# Minibinder mutations against a bacterial 5-carboxymethyl-2-hydroxymuconate Delta-isomerase

Target, 5-carboxymethyl-2-hydroxymuconate Delta-isomerase: MPHLTFEYTVGHQPKIAFDELFARMHTVLAEVGRIEIGNCKSRATELKQFYIGDGAGESGFVHLEVRFLEGRSAGKKREIGLSLLELVRGCYAADVEASNVQITVEVRDIERAMYFKVPELGGDDR

Starting binder, in which the mutations are made: SSEEQRQQLQQLQDLAAFLRGDIALQTAKLEAAKEAKKKGKGASKKKQKELKDDVKFLKGEVEDLKAFYERVLAQIRAILASQ

Predicted complex (target, then binder):
């Protein structure tokens, strides 16, 4: 079951509405990852308290973490990560050009034995 | 810039090499899953479904990796043609 966590520093909101961003991210997971789109859950958090490096700069950051059940190949996970990175980068094009924001994406497996859900996992949970 | 193109080309070449290895690995897993399905024809209906679903999943993984690999090769060829 994919969980997407989008964190951004205050003042560095994406240039599209969050509902549109989340919908596009879920589409990437469905089309690239063969993930059932109805299983995707996204949330965003504004970071009012943050610190970068030695504190000297004025830039911000955006970090997207995507977790889904284990079993996909490393190559598939790389494809998903690169696709999501390009999507998020597109929402920050001017800020990236001005070096105002750094964007990272991380793809992680969820261990099946340690994932619990109500209602129970079905055959389309991959 | 010429340096940006060189860095992009190197990254794509590394990705292509990685994908060749991953395709080989997933192909081997697919063949093992096909053998398990064949040997599992006497098992419960639930187990047989699991084995069939595993094969279907791995077939998709191999297919998608090969398609991704071909797109990476196309990007490499485009950069080389522009030089």
């Amino acid at each position: 079951m994919p969980h997407l966590t989008f964190e951004y520093t205050v003042g560095h909101q994406p240039k599209i509405a969050f509902d549109e961003l989340f919908a596009r991210m879920h589409t990437v997971l469905a089309e690239v990852g063969r993930i059932e789109i109805g299983n995707c859950k996204s949330r965003a958090t504004e970071l009012k308290q943050f610190y970068i490096g030695d504190g000297a700069g004025e830039s911000g950051f955006v970090h997207l973490e995507v977790r889904f059940l284990e079993g996909r190949s490393a190559g598939k996970k790389r494809e998903i990560g690169l696709s999501l990175l390009e999507l998020v980068r597109g929402c920050y094009a001017a800020d990236v050009e001005a070096s105002n924001v750094q964007i990272t994406v991380e793809v992680r497996d969820i261990e099946r034995a340690m994932y619990f859900k109500v209602p129970e996992l079905g055959g389309d949970d991959r | 810039s010429s340096e940006e193109q060189r860095q992009q080309l190197q990254q794509l070449q590394d990705l292509a090499a990685f994908l060749r290895g991953d395709i080989a690995l997933q192909t081997a897993k697919l063949e093992a899953a096909k053998e398990a399905k064949k040997k599992g024809k006497g098992a419960s209906k639930k187990k047989q479904k699991e084995l069939k679903d595993d094969v279907k999943f791995l077939k998709g993984e191999v297919e998608d990796l090969k398609a991704f690999y071909e797109r990476v090769l196309a990007q490499i060829r485009a950069i080389l043609a522009s030089q």

All structures and effects on binding described here are computed predictions, not measurements.

## Phenylalanine 18 to tryptophan, leucine 19 to tyrosine, glutamate 61 to arginine, glutamate 63 to aspartate

This variant is expected to be a much weaker binder than the parent sequence, meaning the best design so far, and is dropped. It has no reliable docked structure. In the parent, Phe18 on the binder's first helix rests against target Ala74 and Arg78, while Glu61 on the second hydrogen-bonds to target Ser73 between Arg72 and Lys76. Arginine at 61 may be repelled by those positive neighbours.

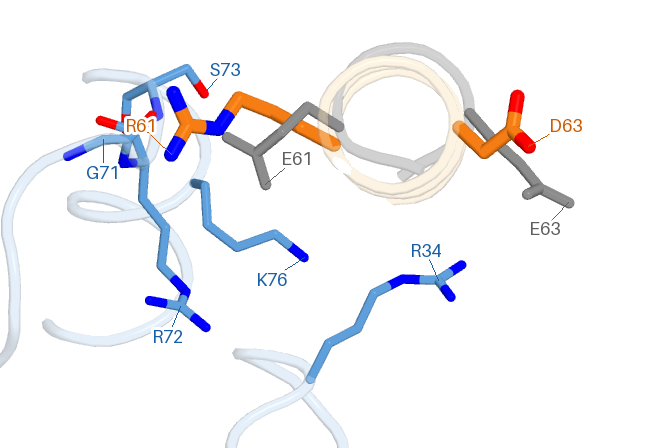
Glutamate 61 to arginine and glutamate 63 to aspartate, overlaid on the parent's pose near target Arg34, Ser73 and Lys76, with old side chains gray, new ones orange and target residues blue. Here and below, any dashes link polar atoms that lie close in one sampled model; a bond that most other predictions lack is treated as absent in the text.

## Phenylalanine 18 to tyrosine, glutamate 61 to lysine, glutamate 63 to tyrosine, phenylalanine 68 to valine

These mutations are predicted to diminish binding sharply, and none is kept. The complex cannot be modelled with confidence. Both acids that face the target's basic residues here are gone, including Glu63, which pairs with target Arg34, but no mutation can be blamed individually.

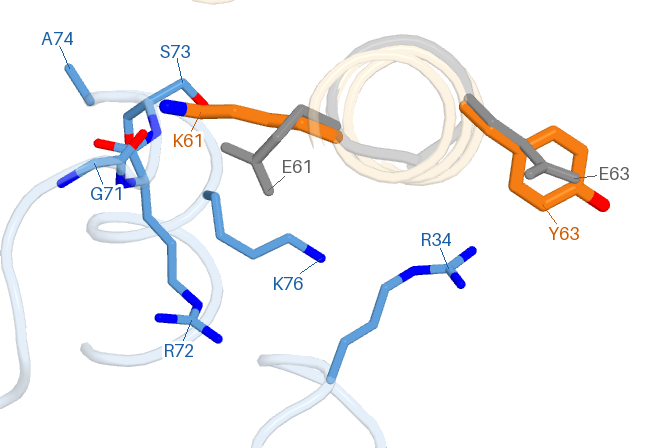
Glutamate 61 to lysine and glutamate 63 to tyrosine, overlaid on the parent's pose near target Arg34, Arg72 and Lys76.

## Leucine 15 to phenylalanine, leucine 19 to phenylalanine, glutamine 26 to lysine, aspartate 54 to serine

The variant badly underperforms in silico, with no dependable pose, and is discarded. The binder's leucines only graze the target helix carrying Gly75 and Arg78, so larger rings might crowd it. Serine also cannot reproduce the salt bridge from binder Asp54 to target Arg126.

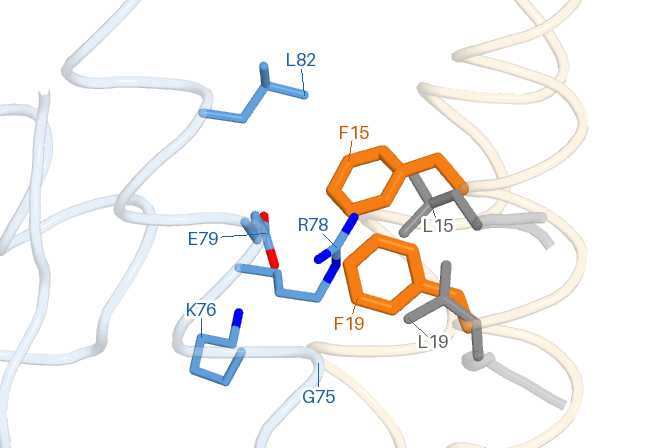
Leucines 15 and 19 to phenylalanine, beside target Gly75, Arg78 and Leu82.

## Glutamine 26 to asparagine

This mutation is predicted to boost binding and enters the parent sequence. Gln26, on the binder's first helix, lies against target Ser73, whereas the shorter asparagine only brushes it. Binder Asp22 loses its hydrogen bond to Ser73, but binder Glu61 gains a salt bridge to target Lys76. The smaller amide may let the target loop settle more favorably against Glu61.

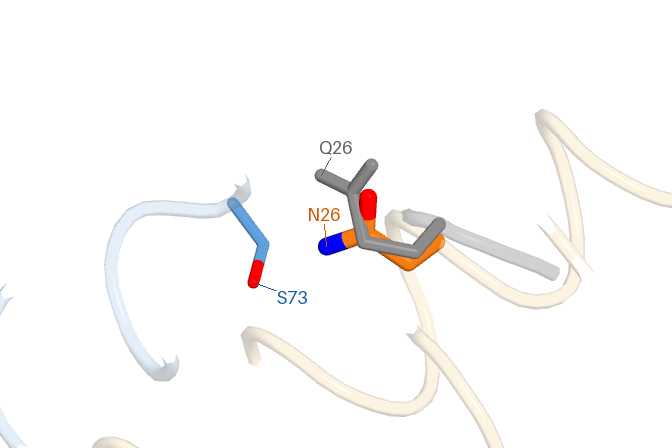
Glutamine 26 to asparagine, beside target Ser73.

## Phenylalanine 18 to histidine, phenylalanine 57 to leucine, glutamate 61 to phenylalanine, aspartate 64 to asparagine

A far weaker binder is expected, so the parent stands. No trustworthy pose emerges. In the parent, binder Phe57 covers target Gly71, Arg72 and Arg126, and binder Asp64 forms salt bridges with target Arg34 and Lys76. Neutralizing both 61 and 64 removes the acids paired with Lys76, a plausible part of the loss.

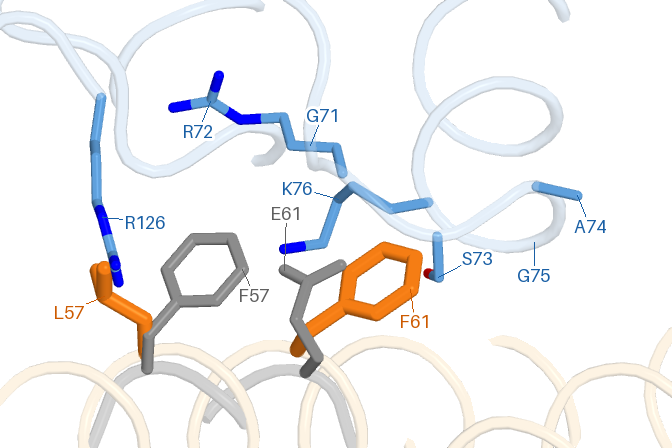
Glutamate 61 to phenylalanine and phenylalanine 57 to leucine, overlaid on the parent's pose near target Arg72, Lys76 and Arg126.

## Phenylalanine 57 to histidine, glutamate 61 to aspartate, glutamate 63 to asparagine, phenylalanine 68 to leucine

This combination heavily underperforms in silico and is set aside, its docking uncertain. Aspartate keeps the charge at binder position 61 but may be too short to reach target Ser73 and Lys76. Histidine at 57 also offers the target's arginines a smaller, more polar ring.

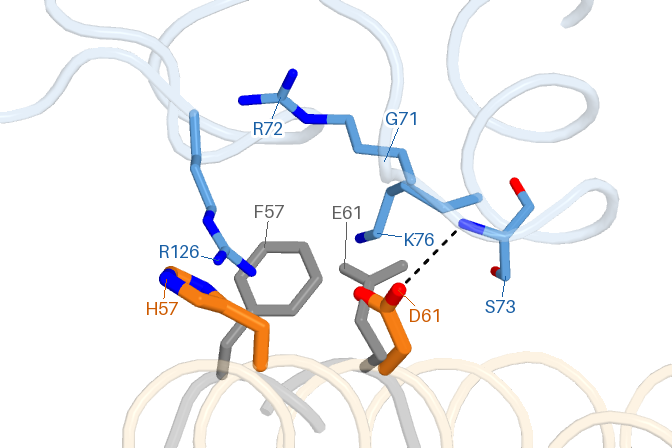
Glutamate 61 to aspartate and phenylalanine 57 to histidine, near target Arg72, Ser73 and Arg126.

## Aspartate 22 to glycine, glutamate 61 to arginine, glutamate 63 to aspartate, phenylalanine 68 to leucine

Predicted binding is greatly diminished, and the mutations are dropped. The binder docks differently: Arg61 now lies on target Leu82, Leu68 meets target Glu79, Leu82 and Ser83, and Asp63 has no stable partner. Gone are the hydrogen bonds from binder Asp22 to the target's Gly75 backbone and from Glu61 to Ser73, which probably help fix the original orientation.

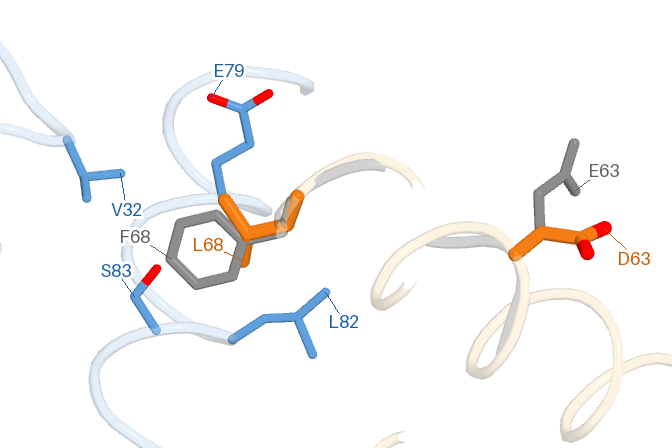
Phenylalanine 68 to leucine and glutamate 63 to aspartate, with the parent overlaid on the new pose, near target Val32, Glu79, Leu82 and Ser83.

## Asparagine 26 to leucine

This single mutation is expected to give a much weaker binder, so Asn26 stays. Leucine presses more closely on target Ser73, yet binder Glu61 loses its hydrogen bond to that side chain and its salt bridge to target Lys76. Binder Glu63 also parts from target Arg34. A nonpolar group beside the serine seems to unsettle the surrounding polar network.

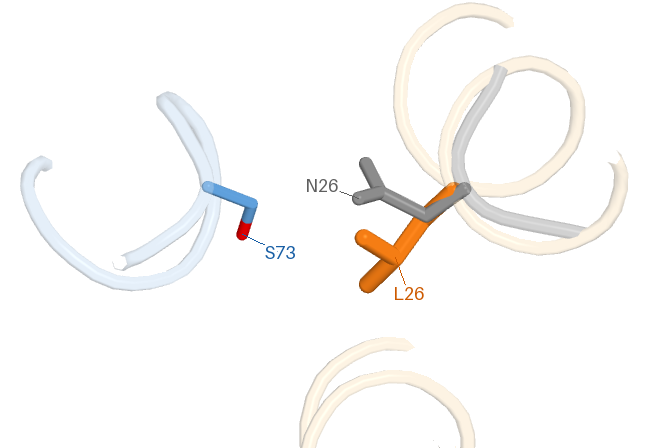
Asparagine 26 to leucine, beside target Ser73.

## Glutamate 63 to lysine

The variant performs about level with the parent in silico and is not adopted. A salt bridge to target Arg34 gives way to neighbouring positive charges, while binder Asp22 gains contact with target Ala74. The bridge appears dispensable, perhaps because binder Asp64 also pairs with Arg34.

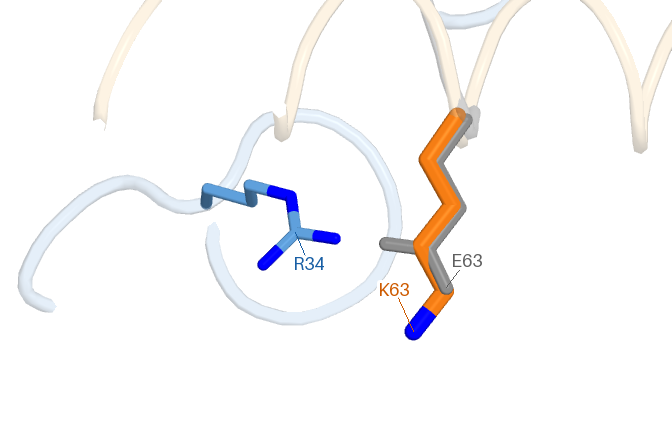
Glutamate 63 to lysine, beside target Arg34.

## Leucine 15 to lysine, asparagine 26 to serine, glutamate 61 to aspartate, arginine 71 to lysine

Together these are predicted to diminish binding severely, leaving the parent unchanged. Without a credible pose, the cause is uncertain. Lys15 puts a positive charge where the binder's leucine lies against target Arg78, and position 61 is again shortened. Lysine at binder position 71 could, in principle, preserve the salt bridge to target Glu79.

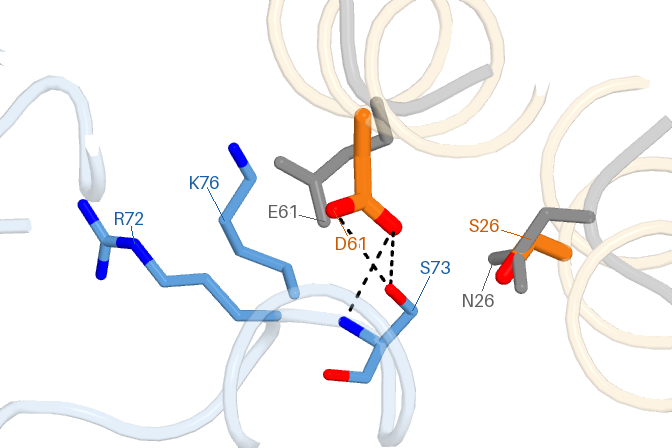
Glutamate 61 to aspartate and asparagine 26 to serine, near target Arg72, Ser73 and Lys76.

## Phenylalanine 57 to aspartate, glycine 60 to tyrosine, leucine 65 to methionine, phenylalanine 68 to leucine

The variant falls far below the parent in silico, lacks a convincing pose and is discarded. Although aspartate complements target Arg72 and Arg126 in charge, it gives up the broad face that Phe57 lays against them. The other mutations alter binder surfaces beside target Arg34, Gly75 and Glu79, and their effects cannot be separated.

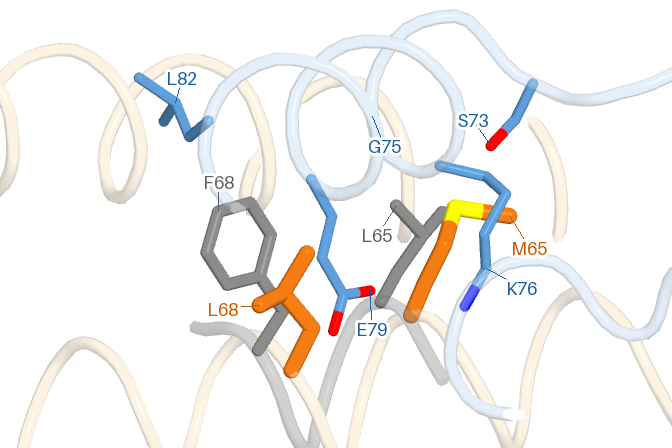
Phenylalanine 68 to leucine and leucine 65 to methionine, near target Gly75, Glu79 and Leu82.

## Phenylalanine 18 to leucine, aspartate 53 to glutamate, phenylalanine 57 to tyrosine, glutamate 63 to arginine

This variant is expected to be a much weaker binder and is not kept. Leu18 holds target Arg78 but loses Ala74, and Tyr57 holds target Arg126 but loses Gly71 and Arg72. Glu53 makes no lasting contact, Arg63 sits near the like-charged target Arg34, and binder Glu61 loses its bridge to Lys76. New hydrogen bonds from binder Asp22 to target Ser73 and Ala74 apparently cannot compensate.

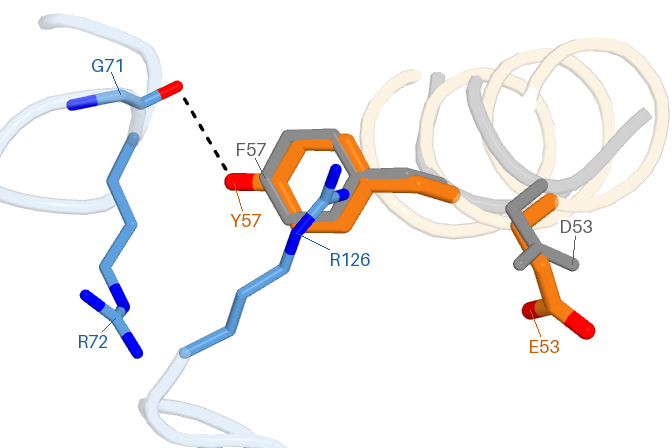
Phenylalanine 57 to tyrosine and aspartate 53 to glutamate, near target Gly71, Arg72 and Arg126.

## Glutamate 61 to isoleucine

On its own, this mutation is predicted to diminish binding drastically, so Glu61 is retained. The binder no longer docks with any certainty. Isoleucine can neither hydrogen-bond to the backbone and side chain of target Ser73 nor pair with Lys76. Losing these interactions could also account for the earlier results with position 61 mutated.

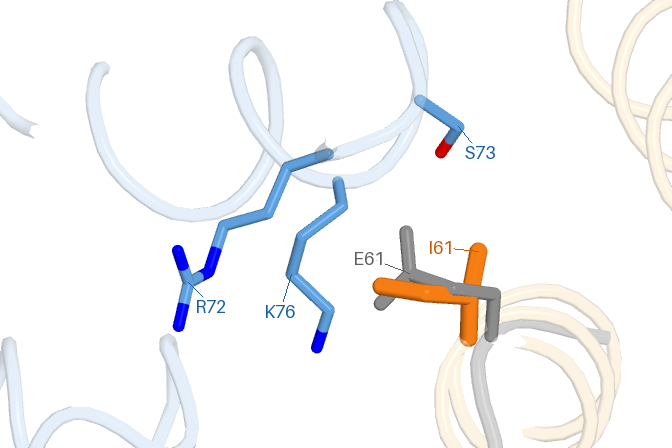
Glutamate 61 to isoleucine, near target Arg72, Ser73 and Lys76.

## Phenylalanine 18 to isoleucine

The isoleucine variant underperforms by a wide margin in silico, and Phe18 remains. Like leucine before it, isoleucine touches target Arg78 but misses Ala74. Binder Asp22 gains contact with that alanine, yet the phenyl ring's reach across this end of the target helix seems hard to replace.

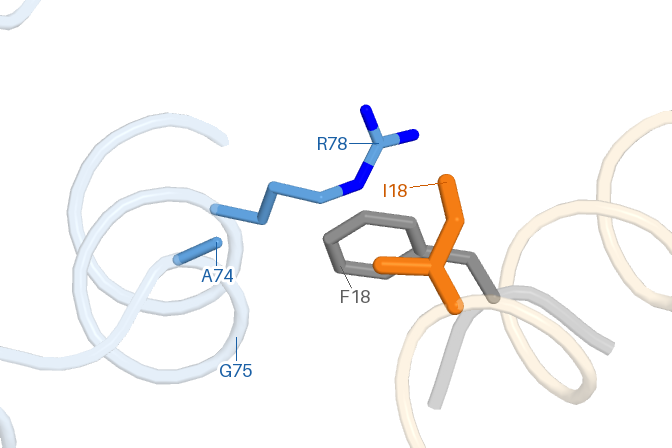
Phenylalanine 18 to isoleucine, near target Ala74, Gly75 and Arg78.

## Phenylalanine 18 to glutamate, asparagine 26 to tyrosine, glutamate 61 to threonine, leucine 65 to aspartate

Much weaker binding is expected, and the variant is dropped. It does make new contacts: Glu18 pairs with target Arg78, Tyr26 hydrogen-bonds to the target's Gly71 backbone, and Asp65 trades packing on target Gly75 for a hydrogen bond to Ser73. However, Thr61 scarcely reaches Ser73, and the ring at 18 is gone. Those losses probably outweigh the additions.

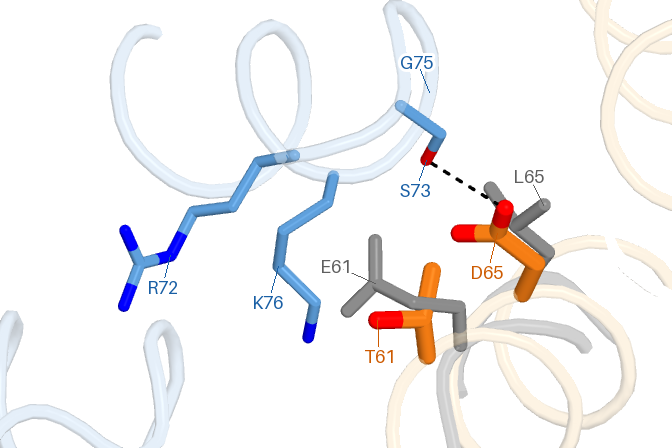
Leucine 65 to aspartate and glutamate 61 to threonine, near target Ser73, Gly75 and Lys76.

## Glycine 40 to alanine, glycine 60 to histidine, phenylalanine 68 to valine, glutamate 70 to lysine

This variant outperforms the parent in silico, and all four mutations are carried forward. His60 packs against target Arg34, which glycine hardly reaches, and Val68 keeps the contact with target Glu79. Binder Asp22 gains a hydrogen bond to the target's Ala74 backbone and Asn26 closes on Ser73, while Phe18 leaves Arg78. Ala40 and Lys70 make no steady target contact, though replacing glycines may stabilize the binder's helices. No single mutation can be credited.

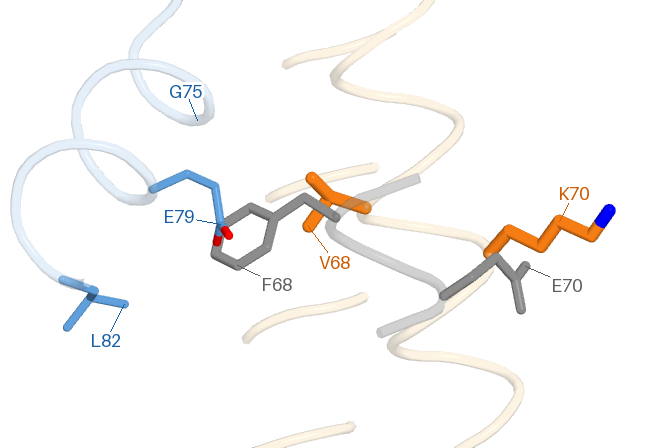
Phenylalanine 68 to valine and glutamate 70 to lysine, with target Gly75, Glu79 and Leu82.

## Phenylalanine 57 to tryptophan, aspartate 64 to glutamine, leucine 65 to serine, valine 68 to histidine

These mutations are predicted to diminish binding greatly and are not adopted. No reliable complex is obtained. Gln64 lacks the charge for salt bridges to target Arg34 and Lys76, and Ser65 offers less surface than leucine against target Ser73 and Gly75. Either could contribute, as could the larger side chains at 57 and 68.

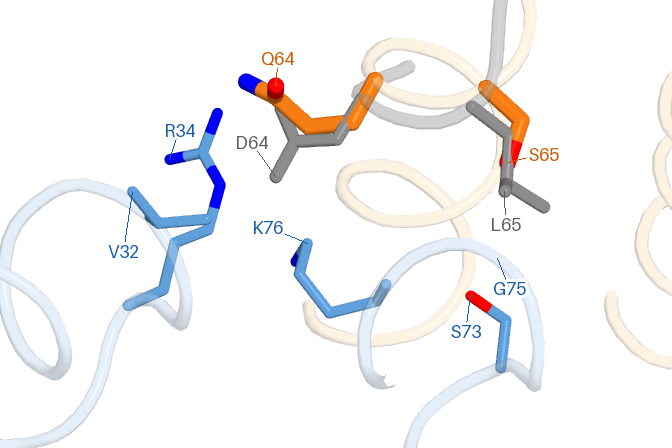
Aspartate 64 to glutamine and leucine 65 to serine, overlaid on the parent's pose near target Arg34, Ser73 and Lys76.

## The resulting design

The best design carries Asn26, Ala40, His60, Val68 and Lys70. Its interface is modelled with confidence, and it is expected to be a much stronger binder than the starting design.

Final sequence: SSEEQRQQLQQLQDLAAFLRGDIALNTAKLEAAKEAKKKAKGASKKKQKELKDDVKFLKHEVEDLKAVYKRVLAQIRAILASQ

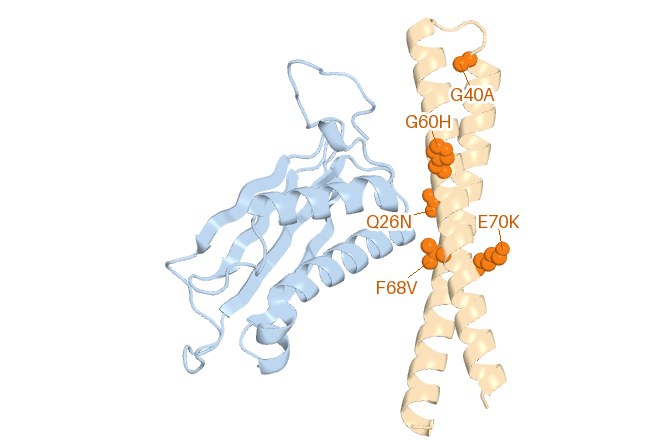
The final complex, with the target pale blue, the binder pale orange and side chains that differ from the start as orange spheres.

## What this target wants from a binder

The predictions favor two helices gripping the target from Gly71 to Glu79, with acids facing its basic residues. Single mutations give the clearest evidence for binder Glu61, bonding to target Ser73 and Lys76, for Phe18, covering target Ala74, and for a small polar Asn26 beside Ser73.

The final model also favors binder Asp22 at the target's Ala74 and Gly75 backbone, Asp64 between Arg34 and Lys76, and Asp54 at Arg126. Packing comes from binder Phe57 on target Gly71, Arg72 and Arg126, Leu65 on Ser73 and Gly75, Leu15 on Arg78, His60 on Arg34 and Val68 on Glu79. None of these positions is tested alone. Binder position 63 tolerates charge reversal.

The predictions argue against replacing Glu61, giving up the phenyl ring at 18 or placing leucine at 26. New contacts elsewhere do not make up for disturbing the polar network around target Ser73 and Lys76.